Scientist: The binder covers a patch of helices and loops on a bacterial four-helix bundle protein, including the start of its chain and its last helix.

The target is: MLKNYRELKVWQKSYKLCLDIYHATEGFPKEERYGLSQQIRRAAVSVPSNIAEGYGRRTTQQYIHALYLAYGSLCELETQLMLCHDLKYLESIKHKNLHMSLKETERMLKAPIKSLEALEKSRSS

The starting minibinder is: MSKEDLEELEEAMKFLLVVFEIESEEAMIYLVKNAVGYFDDVDPEEVEEAIRKVIKEAEESSGDEELAREALEIFLKGLKEFEAEQ

Modelled complex:
């Protein structure tokens, strides 16, 4: 029914979040180029990537799994943003804006994941 | 329903459309009912409007008028079942 995953607001928002993370980490210490900067960028990329991969799945169970991976990447990213702020690599206002964007993306995943989980649980009993 | 909740509900309906063509009518009704049930203080009229909007947008994007009509009927049955359980 949907033509492609780019029609999902959650994909669009997570893609923008990924771009914002790349921009926000440009000013991190050079020592972090292959450390925290690389790790947080990898987590950020994983969110829209897993949403897109789920769209290509052929079963509901495979679809749910891809959405779980996207949700898990958001949790990892949230932890890494907190660390970036506590290490003073990220100003409070930038951390707040990125956190808000992350939580918005997260909220859009909760209802569909919960509904799909309920269906799969009803089948496994 | 808050504006935020309606946006989240609209997105949830789009996610459920992804599996519409691989799941049974009964399963889709169950999925829609449970997705609506995730939210507090549901206004059925606002939910119906959101469902119609999401499916119309998907119809315009896909060009599949018949599939969109089938999806709308099934999604509205899911909302009706949610209402019956309230």
């Amino acid at each position: 029914m949907l033509k492609n995953y780019r029609e999902l607001k959650v994909w669009q928002k997570s893609y923008k979040l990924c771009l914002d993370i790349y921009h926000a980490t440009e000013g991190f210490p050079k020592e972090e180029r292959y450390g925290l900067s690389q790790q947080i960028r990898r987590a950020a990329v994983s969110v829209p990537s897993n949403i897109a991969e789920g769209y290509g799945r052929r079963t509901t169970q495979q679809y749910i799994h891809a959405l779980y991976l996207a949700y898990g990447s958001l949790c990892e990213l949230e932890t890494q943003l907190m660390l970036c702020h506590d290490l003073k690599y990220l100003e409070s206002i930038k951390h707040k804006n990125l956190h808000m964007s992350l939580k918005e993306t997260e909220r859009m995943l909760k209802a569909p994941i919960k509904s799909l989980e309920a269906l799969e649980k009803s089948r496994s009993s | 329903m808050s504006k935020e909740d309606l946006e989240e509900l609209e997105e949830a309906m789009k996610f459920l459309l992804v599996v519409f063509e691989i799941e049974s009518e009964e399963a889709m009704i169950y999925l829609v009912k449970n997705a609506v049930g995730y939210f507090d203080d549901v206004d059925p009229e606002e939910v119906e409007e959101a469902i119609r909007k999401v499916i119309k947008e998907a119809e315009e994007s896909s060009g599949d008028e018949e599939l969109a009509r089938e999806a709308l009927e099934i999604f509205l049955k899911g909302l009706k079942e949610f209402e019956a359980e309230q």

How are mutants judged?

Colleague: Structures and binding outcomes alike are computed, and nothing is measured. Each mutant is compared with the working design, the best so far.

Scientist: Does E4H/E11P/L16S improve binding?

Colleague: No, predicted binding declines sharply, with no reliable placement on the target. In the starting binder, Glu4 pairs with target Arg107, Glu11 hydrogen-bonds to the backbone of target Lys9 and Val10, and Leu16 touches target Leu116. Proline cannot make those bonds and may also distort helix 1.

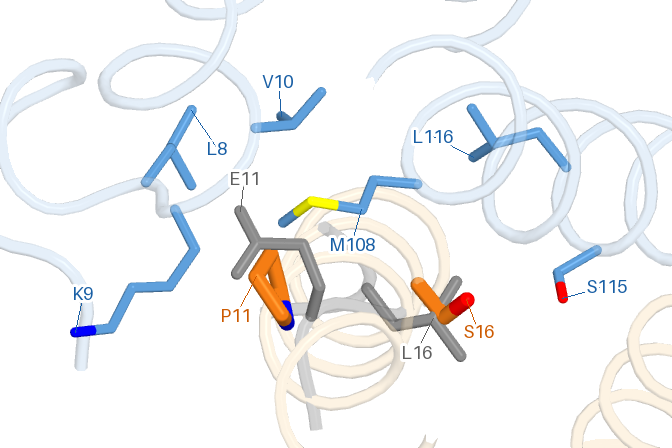
E11P and L16S near target Lys9, Val10 and Leu116, with old side chains gray, new ones orange and target residues blue. Here and below, any dashes link polar atoms that lie close in one sampled model; the text counts only contacts that most of the models share.

Scientist: Does L31Q/E59M tend to help or spoil binding?

Colleague: It spoils predicted binding badly, leaving the docking uncertain. Binder Leu31 in helix 2 normally lies against target Ser115, Leu116 and Leu119, a largely greasy patch that probably suits glutamine poorly. Binder Glu59 only grazed target Met1.

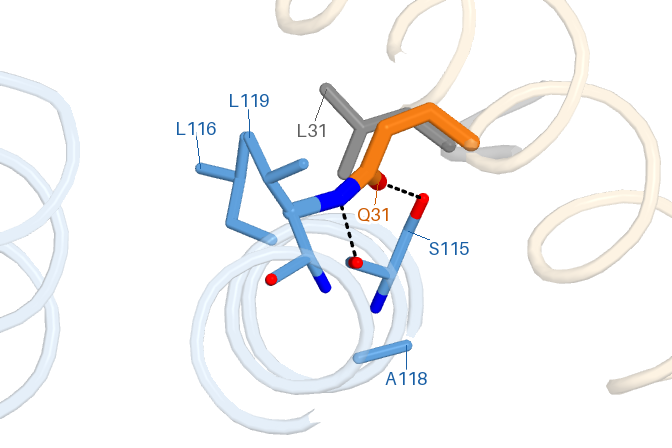
L31Q beside target Ser115, Leu116 and Leu119.

Scientist: How would you characterise Y30L/L31I/E83A?

Colleague: Very unfavourable, in the model. Binder Tyr30 rested on target Ala118 and Leu119, whereas leucine only brushes Leu119 and Ser122. Binder Ile31 keeps its backbone bond to target Ser115 but packs less there. Position 83 is outside the interface, so helix 2's looser fit may be responsible.

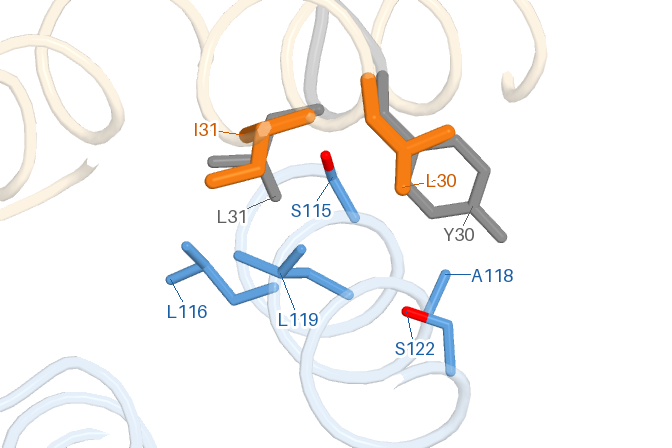
L31I and Y30L near target Ser115, Ala118 and Leu119.

Scientist: Better or worse after A35N/E59A?

Colleague: Much worse, by prediction. Binder Asn35 gains a hydrogen bond to target Ser115, which alanine hardly reached, and Ala59 leaves target Met1. Helix 1 also loses contacts with target Leu8 and Leu116, perhaps outweighing the new bond.

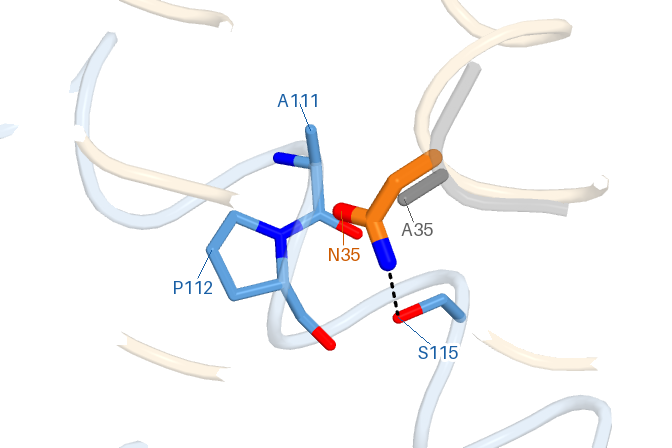
A35N near target Ala111 and Ser115.

Scientist: Is binding improved with F15Y/S61W?

Colleague: No, it is expected to fall steeply, and no dependable complex emerges. Binder Phe15 sits among target Val10, Tyr63, Leu67, Leu109 and Pro112, where an added hydroxyl may be hard to bury. Bulky tryptophan also replaces binder Ser61, which hydrogen-bonded to target Glu7.

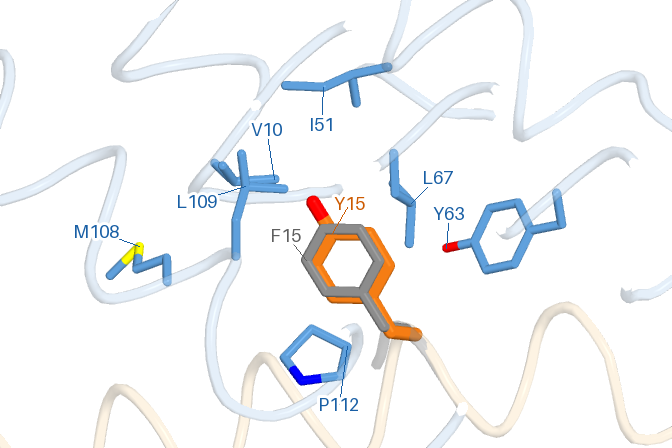
F15Y among target Val10, Tyr63, Leu67 and Pro112.

Scientist: Does V18I/I22R/Y30F help or hurt?

Colleague: It helps predicted binding and becomes the working design. Binder Ile18 retains valine's contacts with target Tyr55 and Tyr63 and also reaches Leu2 and Leu8. Binder position 22 trades target Thr59 for contact with Arg58 and a hydrogen bond to Arg57's backbone. Binder Phe30 keeps tyrosine's partners. No mutation can be credited alone.

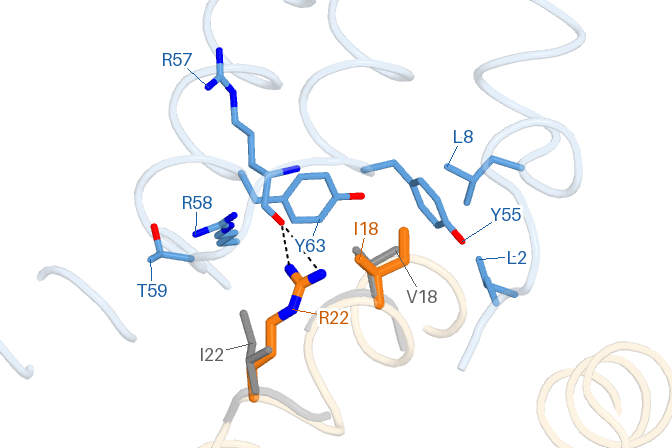
V18I and I22R near target Leu8, Tyr55, Arg57 and Arg58.

Scientist: What is the effect of E4L/E10Q/L31D?

Colleague: Strongly unfavourable, as computed. Binder Leu4 newly touches target Arg107, and position 10 stays clear of the target. Binder Asp31 bonds to target Leu119's backbone but abandons Ser115 and Leu116. A charge in that greasy patch is probably costly.

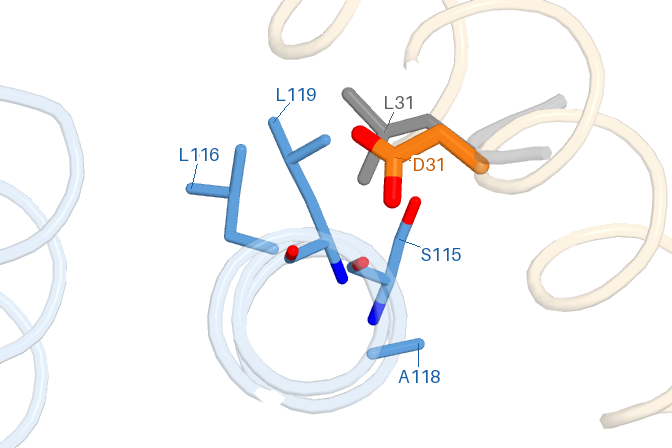
L31D beside target Ser115, Leu116 and Leu119.

Scientist: Would L17I/L31I bind better or worse?

Colleague: Worse, the prediction says. Binder Ile17 still touches target Met1 but loses their backbone hydrogen bond. Binder Ile31 keeps its bond to target Ser115, yet its side chain meets only Leu119. Isoleucine branches closer to the backbone than leucine, which may fit less well.

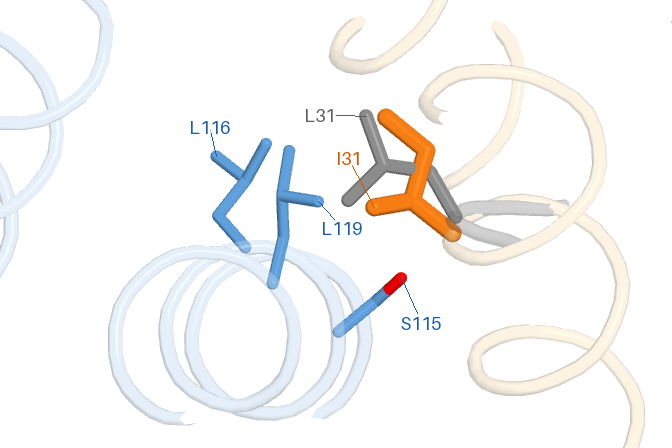
L31I near target Ser115, Leu116 and Leu119.

Scientist: Does K14R/S62T improve on the working design?

Colleague: Yes, modelled binding improves, and both mutations are kept. Binder Thr62 meets target Lys3, whereas serine only skimmed Met1. Binder Arg14 gives up lysine's contacts with target Glu7 and Leu8 to lie against Lys9, a like charge. These contacts don't readily explain the gain.

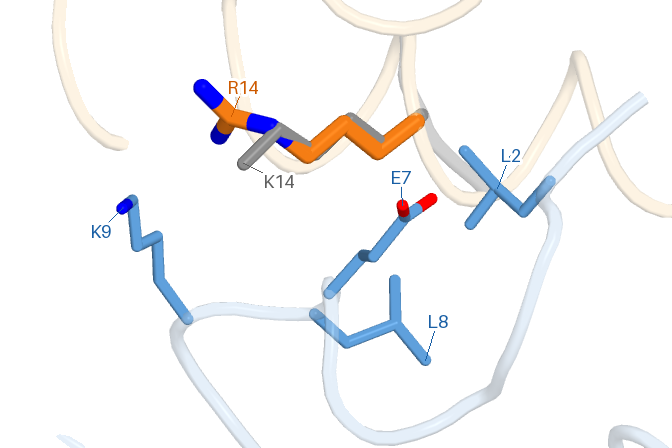
K14R near target Glu7, Leu8 and Lys9.

Scientist: Does E23R/S61P tend to help or spoil things?

Colleague: It spoils computed binding severely. In the binder's loop, Arg23 still bonds to target Thr60, but glutamate's salt bridge with Arg123 is gone. Binder Pro61 loses the hydrogen bond to target Glu7 and may strain helix 3. Either could matter.

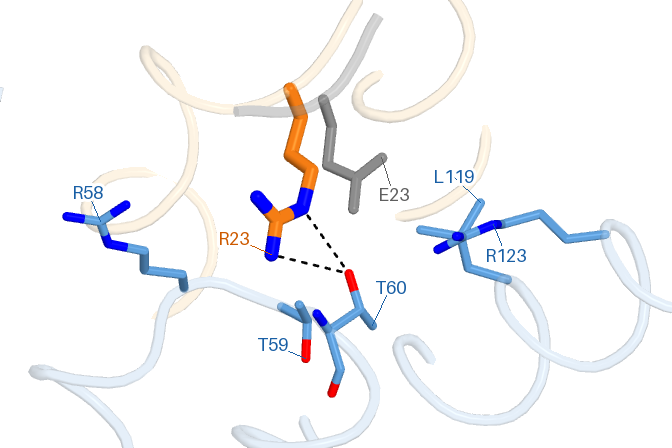
E23R near target Thr60 and Arg123.

Scientist: How would you describe F15M/R69E?

Colleague: Favourable in prediction, so both are carried forward. Binder Met15 keeps target Val10, Leu67 and Pro112, drops Leu8 and Leu109, and makes a backbone bond to Tyr63 in place of packing. Binder Arg14 moves onto target Leu2 and Leu8, while Thr62 leaves target Lys3. Flexible methionine may let helix 1 settle, though Glu69, without touching the target, could help through overall charge.

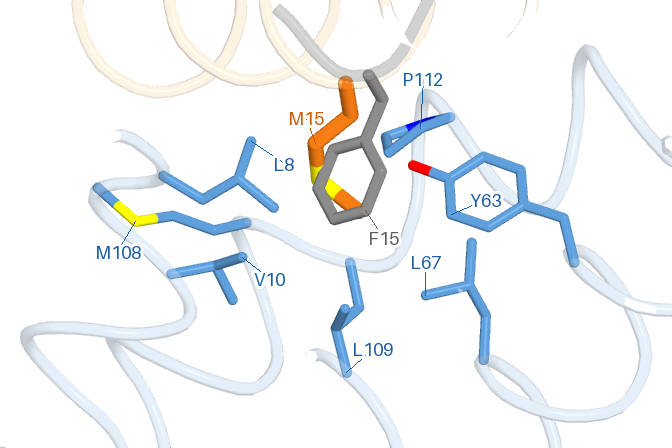
F15M among target Val10, Tyr63, Leu67 and Pro112.

Scientist: Better or worse with E21I/A35I?

Colleague: Neither, predicted binding is similar, so the working design stays. Binder Ile35 nestles against target Ala111 and Ser115 more fully than alanine. However, Ile21 loses a faint contact with target Met1, and binder Leu16 leaves target Leu116. Gains and losses may cancel.

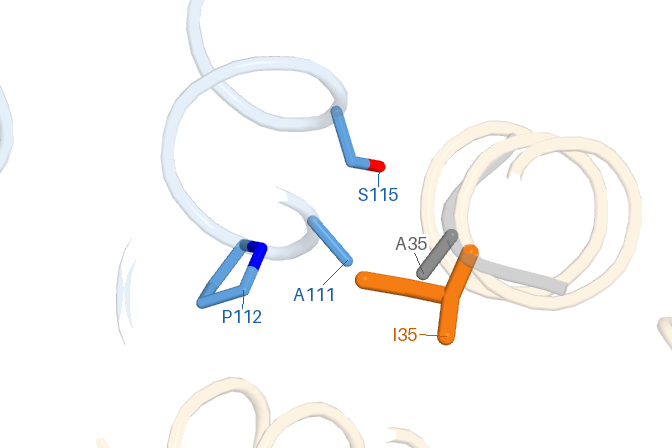
A35I beside target Ala111 and Ser115.

Scientist: Does E4W/R14L improve binding?

Colleague: No, it is modelled as on a par and isn't kept. Binder position 4 makes no lasting contact either way. Binder Leu14 touches target Leu2 and Leu8 just as arginine did, suggesting that the carbon chain matters more there than the charge.

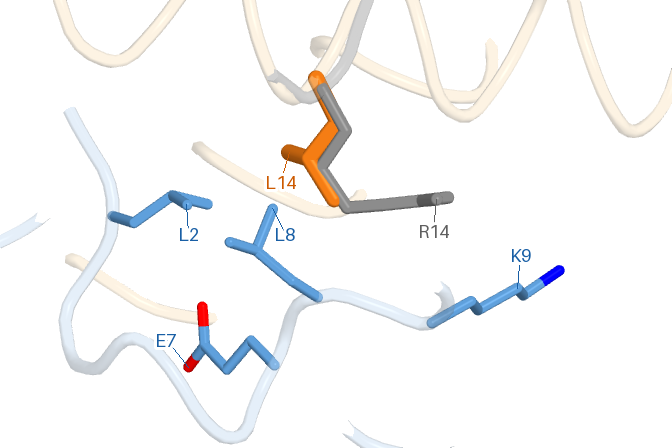
R14L near target Leu2 and Leu8.

Scientist: Does L16E/Y38R help or harm?

Colleague: It greatly harms predicted binding. Binder Glu16 loses target Leu116 and scarcely reaches Ser115. Binder Tyr38 lay across target Lys110, Ala111 and Lys114, while arginine retains only Lys114, adding hydrogen bonds to its backbone and Ser115. Those apparently cannot replace the nonpolar contact.

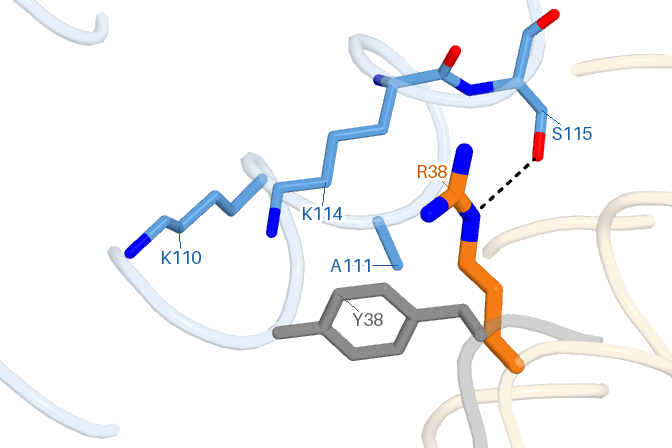
Y38R near target Lys110, Ala111, Lys114 and Ser115.

Scientist: And the effect of L16S/L17G/A27V?

Colleague: Unfavourable, by computation. Binder Ser16 no longer reaches target Leu116, and Gly17 retains just its backbone bond to target Met1. Binder Val27 meets target Leu119 as alanine did. Helix 1 also loses contacts with target Leu2 and Leu8, perhaps because glycine loosens it.

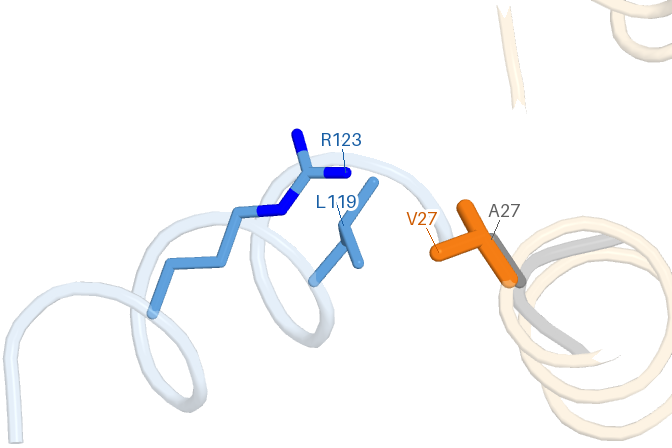
A27V near target Leu119 and Arg123.

Scientist: Would E4N/R22Q bind better or worse?

Colleague: Neither, it is expected to be similar and isn't adopted. Binder position 4 remains out of contact. Binder Gln22 rests on target Thr59, giving up arginine's contact with Arg58 and its bonds to the backbone of Tyr55 and Arg57. Those bonds therefore seem dispensable.

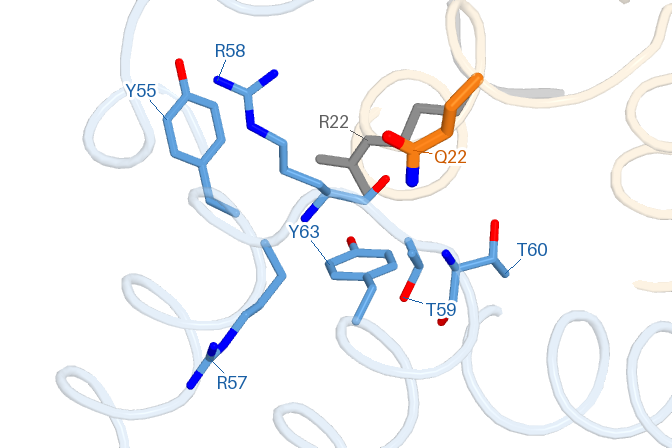
R22Q near target Tyr55, Arg57, Arg58 and Thr59.

Scientist: Which design is best overall?

Colleague: The one carrying K14R/F15M/V18I/I22R/Y30F/S62T/R69E. It has a confidently modelled interface and is predicted to bind far better than the start.

Its sequence is: MSKEDLEELEEAMRMLLIVFERESEEAMIFLVKNAVGYFDDVDPEEVEEAIRKVIKEAEESTGDEELAEEALEIFLKGLKEFEAEQ

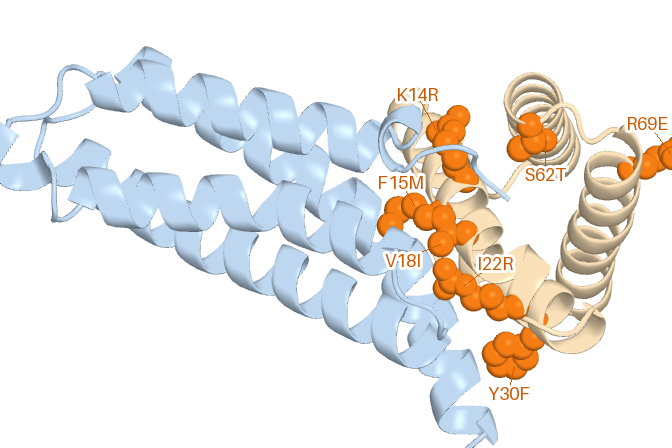
The final complex, with the target pale blue, the binder pale orange and side chains that differ from the start as orange spheres.

Scientist: What does this target want from a binder?

Colleague: The predictions favor a nonpolar core, though combined mutations make each position's role an inference. On binder helix 1, that means methionine at 15 against target Val10, Leu67 and Pro112, leucines at 16 and 17 for Leu116 and Met1, and isoleucine at 18 between Leu2, Leu8, Tyr55 and Tyr63. On helix 2, they favor aromatic rings at 30 and 38 and leucine at 31 along the target's last helix.

Polar anchors complete it: binder Glu8 with target Arg107, binder Glu11 with the Lys9 and Val10 backbone, binder Glu23 with Arg123, and binder Ser61 with Glu7. Binder positions 4, 14 and 22 look more tolerant. The predictions argue against prolines or glycine in the contacting helices, reversing the charge at 23, making 16 polar, or replacing Leu31, even with isoleucine.